Engineer: The target is proline dehydrogenase from Pseudomonadota: MEDISCTQKTLDAFLNLESDGHQIGIAIQAYLTRTNDDIVPLQARKSRMRICKGIYAEAKEHLVQGASMDRAAINSHFVRHVSTAIQAGSFVGIATHDAQLIDALTNWLQREQIDRSQFEFQMLLGVC

The starting nanobody, numbered sequentially along its chain, is: QVQLQESGGGLVQAGGSLRLSCAASGRTSDIFLMGWFRQAPGKEREFVAAIFGFINLTYDADSVKGRFAISRDNAKNTVYLQMNSLKPEDTAVYYCAAYDYSGETSGDGLKKYWGQGTQVTVSS

Analyst: All structures and binding effects here are computed, not measured.

Engineer: The first step puts tyrosine in place of Phe52 and aspartate in place of Ile55, in the binder's CDR2. How does it stack up against the start?

Analyst: Behind it in predicted binding. Phe52 lies against the target's Asn75, Ser76 and Val79, and Ile55 against its Val79, Ala104 and Trp108. The variant has no reliable pose. A charge probably suits that greasy patch poorly, but the two swaps cannot be separated.

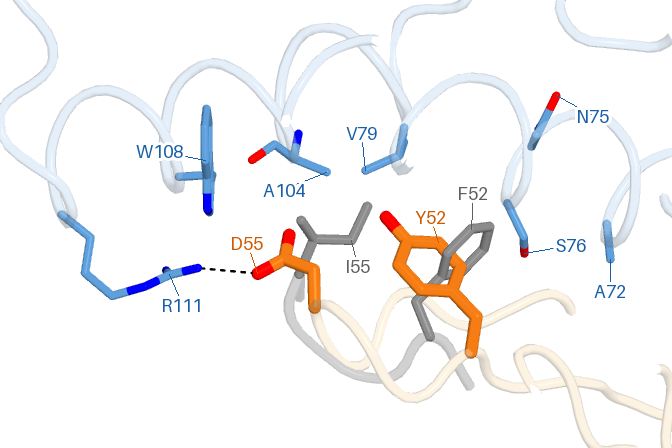
Tyrosine in place of Phe52 and aspartate in place of Ile55, old side chains gray and new orange, with target residues including Val79 and Trp108 in blue. The close-ups each come from a single predicted structure, whose polar contacts are dashed; the text follows the consensus of the predictions, so the two can differ.

Engineer: How should histidine in place of the binder's Leu57 rank?

Analyst: Far below the start, by prediction. Leucine touches the target's Gln100, while the histidine variant cannot be placed with confidence. A polar ring may fit badly here, though the contacts don't explain so large a drop.

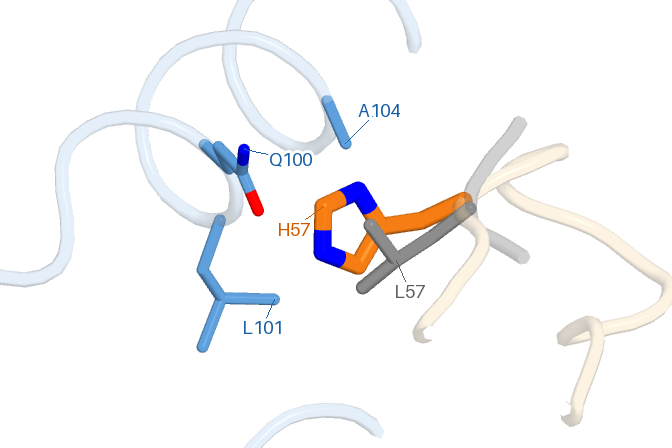
Histidine in place of Leu57, with target Gln100, Leu101 and Ala104.

Engineer: With isoleucine in place of Phe52 and serine in place of Gly107 in CDR3, does the binder become less sticky?

Analyst: No, it is predicted to be far stickier, and becomes the running best. Ile52 keeps the ring's three target partners, while position 107 goes from grazing target Thr33 to grazing Tyr31. Binder Leu33 gains target Ser76 and binder Ala50 gains target Met69, though binder Tyr101 loses a hydrogen bond to Ser76's backbone. A smaller hydrophobe at 52 may let its neighbours settle closer, but neither swap is tested alone.

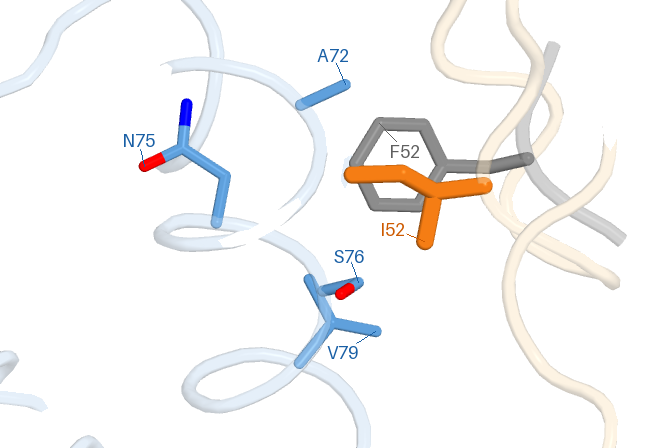
Isoleucine in place of Phe52, with target Asn75, Ser76 and Val79.

Engineer: How does alanine in place of both Ile55 and Leu57 compare with that new running best?

Analyst: It falls behind in predicted binding. Position 55 keeps the target's Val79 but loses Trp108. Leu57, now resting on target Gln100, Leu101 and Ala104, shrinks to a methyl that hardly reaches Ala104. Binder Tyr59 gains packing on target Asn75 and Gln100, apparently too little to replace the lost hydrophobic surface.

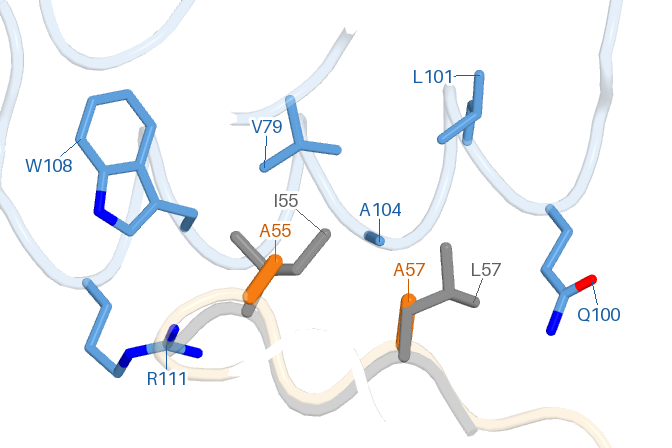
Alanine in place of Ile55 and Leu57, with target Val79, Leu101, Ala104 and Trp108.

Engineer: Where do serine in place of Gly103 and tyrosine in place of Asp108, both in CDR3, rank?

Analyst: About level in the predictions, so the running best stays. Position 103 has no lasting target contact either way. Asp108 touches target Ala73 and sits near the like-charged Asp70. Tyrosine instead leans on target Tyr31 and Lys60 and hydrogen-bonds to Lys60 and Asp70, keeping the backbone bond to His77. Those additions bring no evident benefit.

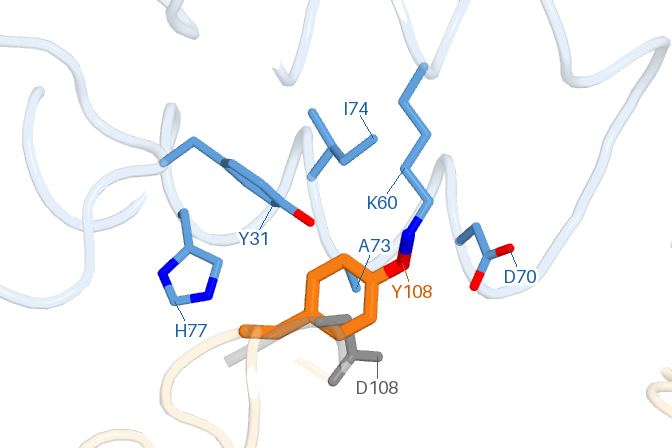
Tyrosine in place of Asp108, with target Tyr31, Lys60, Asp70 and His77.

Engineer: Is the binder less sticky with aspartate in place of Ile52 and methionine in place of Phe54?

Analyst: Yes, it is expected to be less sticky. Asp52 trades isoleucine's packing for a hydrogen bond to target Ser76. Met54 keeps a backbone bond to target Arg111 but loses the ring's contacts with Val79, Ser83 and Trp108. Binder Leu33 and Leu110 also let go of target Ser76 and His77, respectively. Lost packing from either swap could be responsible.

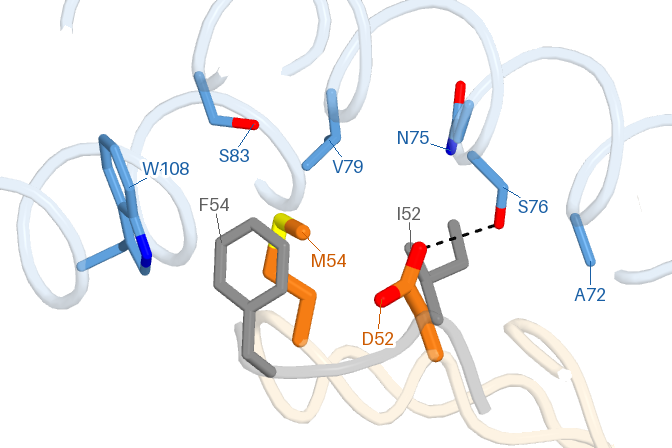
Aspartate in place of Ile52 and methionine in place of Phe54, with target Ser76, Val79 and Trp108.

Engineer: How does leucine in place of Phe54 alone stack up?

Analyst: Ahead in predicted binding, making it the running best. Leu54 keeps the target's Trp108 and the backbone bond to Arg111, giving up Val79 and Ser83, while binder Ile55 gains target Leu105. A compact aliphatic side chain may sit more easily against Trp108, although the contacts don't settle the reason.

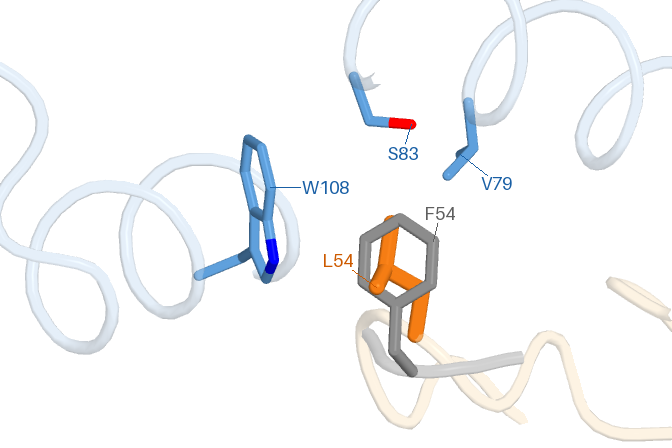
Leucine in place of Phe54, with target Val79, Ser83 and Trp108.

Engineer: How should tyrosine in place of Leu57, with arginine in place of Tyr99 in CDR3, be ranked?

Analyst: Below the running best, as modelled. Tyr57 hydrogen-bonds to target Gln100 and keeps Ala104 but loses Leu101. Arg99 leaves target Met69 and only brushes His77. The pose shifts, parting binder Leu33 and Ala50 from Met69, and binder Ile55 from target Leu105. Uncovering the nonpolar methionine plausibly hurts, but either swap could drive the shift.

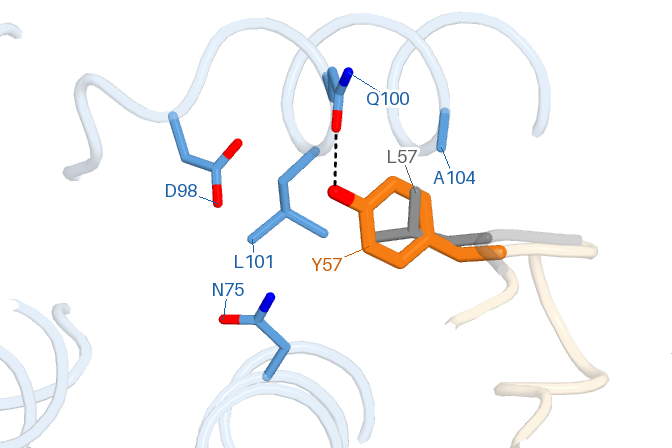
Tyrosine in place of Leu57, with target Gln100, Leu101 and Ala104.

Engineer: Does asparagine in place of Ile52 make the binder less sticky?

Analyst: Yes, its predicted grip weakens. A hydrogen bond to target Ser76 replaces packing on Asn75, Ser76 and Val79. The binder's Phe32, Leu33 and Ile55 also lose the target's Arg80, Ser76 and Leu105, respectively. Asparagine is close to isoleucine in size, so this lone swap suggests that position 52 needs nonpolar packing more than a hydrogen bond.

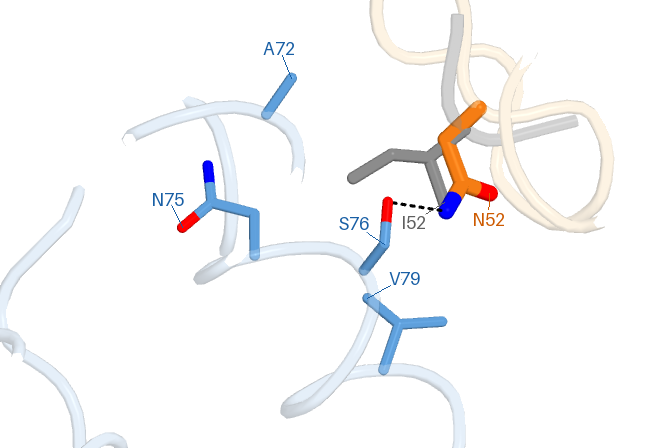
Asparagine in place of Ile52, with target Asn75, Ser76 and Val79.

Engineer: How does glutamate in place of Asp108 fare against the running best?

Analyst: Roughly level in computed binding, and it isn't kept. The backbone bond to target His77 remains, and the longer side chain adds a salt bridge to target Lys60, plus packing and a hydrogen bond with Tyr31. Such polar contacts may only repay the cost of shedding water.

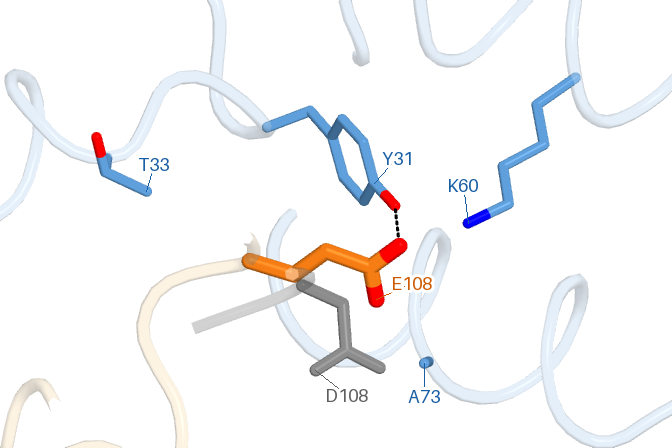
Glutamate in place of Asp108, with target Tyr31 and Lys60.

Engineer: Where does valine in place of Ile55, with lysine in place of Tyr101 in CDR3, rank?

Analyst: About level by prediction, so neither carries forward. Val55 holds target Val79, Ala104 and Trp108 but not Leu105, and Lys101 holds target Arg80 but not His77. Binder Phe47 loses target Ala67, binder Ala50 loses target Met69, and binder Asp108 loses its bond to His77. Valine seems to preserve the hydrophobic contacts that matter most.

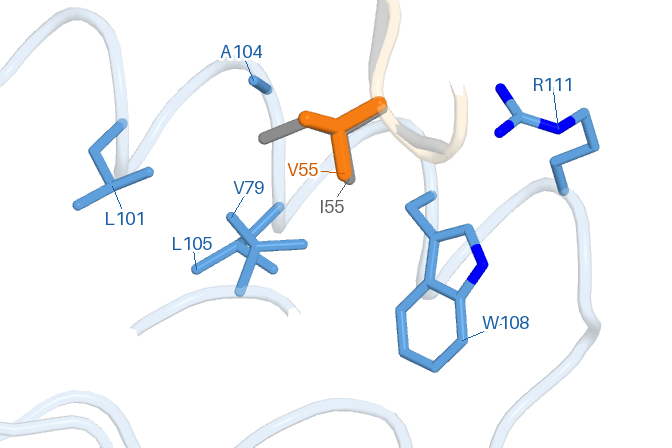
Valine in place of Ile55, with target Val79, Ala104, Leu105 and Trp108.

Engineer: With isoleucine in place of Leu54 and phenylalanine in place of Leu57, is the binder less sticky?

Analyst: No, it is modelled as about equally sticky, and the running best stands. Ile54 keeps leucine's contacts, and Phe57 adds target Gln100 to Leu101 and Ala104. Binder Tyr59 gains target Ala67, while binder Ile55 loses target Leu105. A nonpolar ring apparently fits at 57, so histidine's trouble is more likely polarity than bulk.

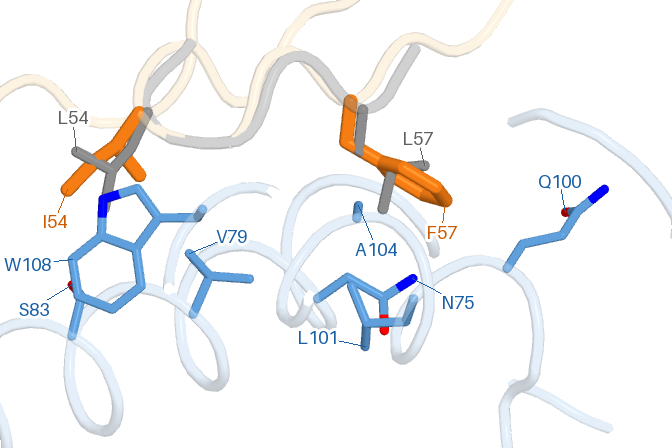
Isoleucine in place of Leu54 and phenylalanine in place of Leu57, with target Gln100, Leu101, Ala104 and Trp108.

Engineer: How do proline in place of Leu57 and isoleucine in place of Tyr101 stack up?

Analyst: Behind the running best in predicted binding. Pro57 still meets target Leu101 and Ala104. Ile101 keeps target His77 and Arg80, adding Ser76 and a backbone bond to Arg80. Binder Phe32, Thr58 and Tyr59 gain contacts, but binder Leu33 loses target Ser76, and binder Asp108 and Leu110 lose target His77. The contacts give no clear explanation, though proline might strain CDR2.

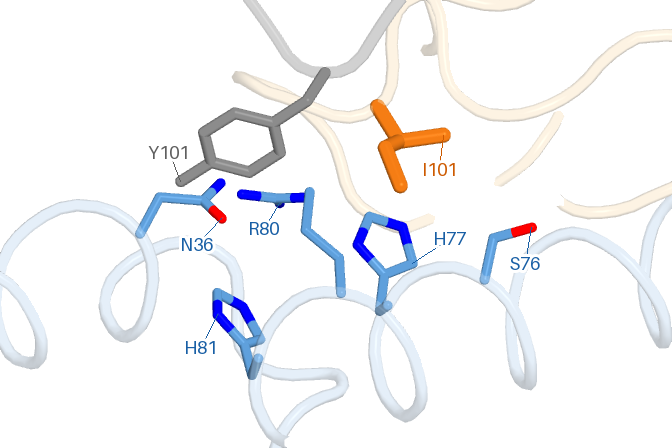
Isoleucine in place of Tyr101, with target Ser76, His77 and Arg80.

Engineer: How should isoleucine in place of Thr105 in CDR3 rank?

Analyst: About level in the predictions, and it isn't adopted. Neither side chain stays in touch with the target, so the added hydrophobic surface presumably has nothing to cover.

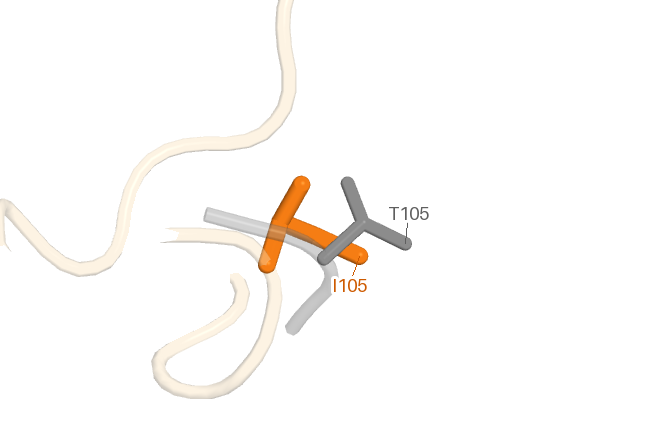
Isoleucine in place of Thr105, with no target residue near enough to draw.

Engineer: Does isoleucine in place of Leu54, by itself, make the binder less sticky?

Analyst: No, expected stickiness is about equal, so leucine stays. Both isomers rest on target Trp108 and bond through the backbone to Arg111. Binder Ile55 again loses target Leu105 without clear cost, suggesting that contact is dispensable.

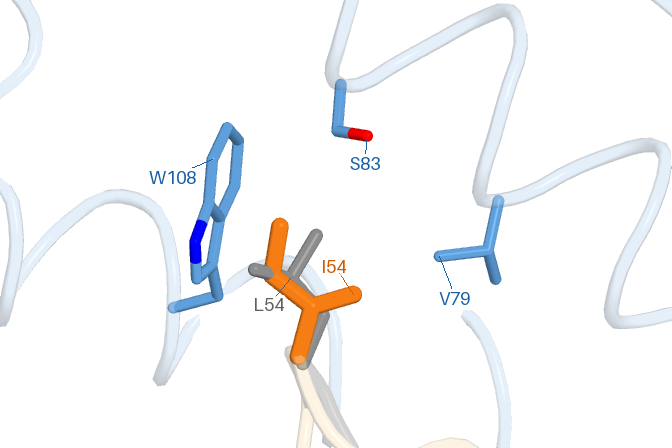
Isoleucine in place of Leu54, with target Val79, Ser83 and Trp108.

Engineer: Which design is best overall?

Analyst: The one with isoleucine in place of Phe52, leucine in place of Phe54 and serine in place of Gly107. It is predicted to bind far better than the start, with moderate confidence in its interface: QVQLQESGGGLVQAGGSLRLSCAASGRTSDIFLMGWFRQAPGKEREFVAAIIGLINLTYDADSVKGRFAISRDNAKNTVYLQMNSLKPEDTAVYYCAAYDYSGETSSDGLKKYWGQGTQVTVSS

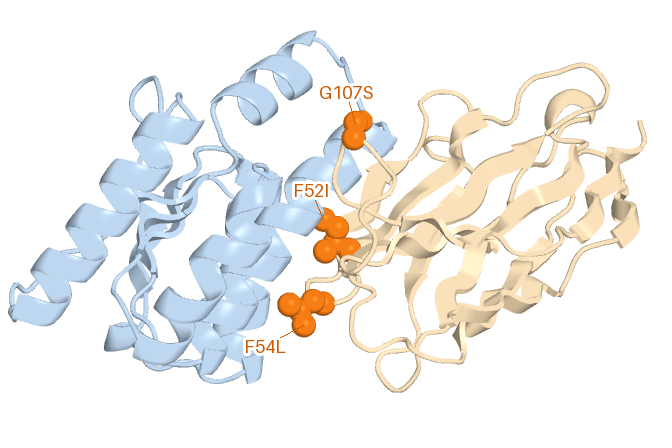
The final complex, target pale blue and binder pale orange, with the changed side chains Ile52, Leu54 and Ser107 as orange spheres.

Engineer: What does this target want from a binder?

Analyst: The predictions favor a nonpolar CDR2 against its helices. That means isoleucine at 52 on target Asn75, Ser76 and Val79, and leucine or isoleucine at 54 on target Trp108. Position 55 suits isoleucine, or probably valine, against target Val79, Ala104 and Trp108, and 57 suits leucine, or probably phenylalanine, on target Leu101 and Ala104.

Around that core, the binder's Leu33, Phe37, Phe47, Ala50 and Tyr99 enclose target Met69, its Tyr59 hydrogen-bonds to target Asn75, and its Tyr101 covers target His77 and Arg80, though none of these is tested alone. Extra contacts from binder position 108 bring no clear predicted gain. The predictions argue against polar side chains at 52 and 57 and, less directly because the swaps come in pairs, against aspartate at 55, proline at 57, arginine at 99, or trimming both 55 and 57 to alanine.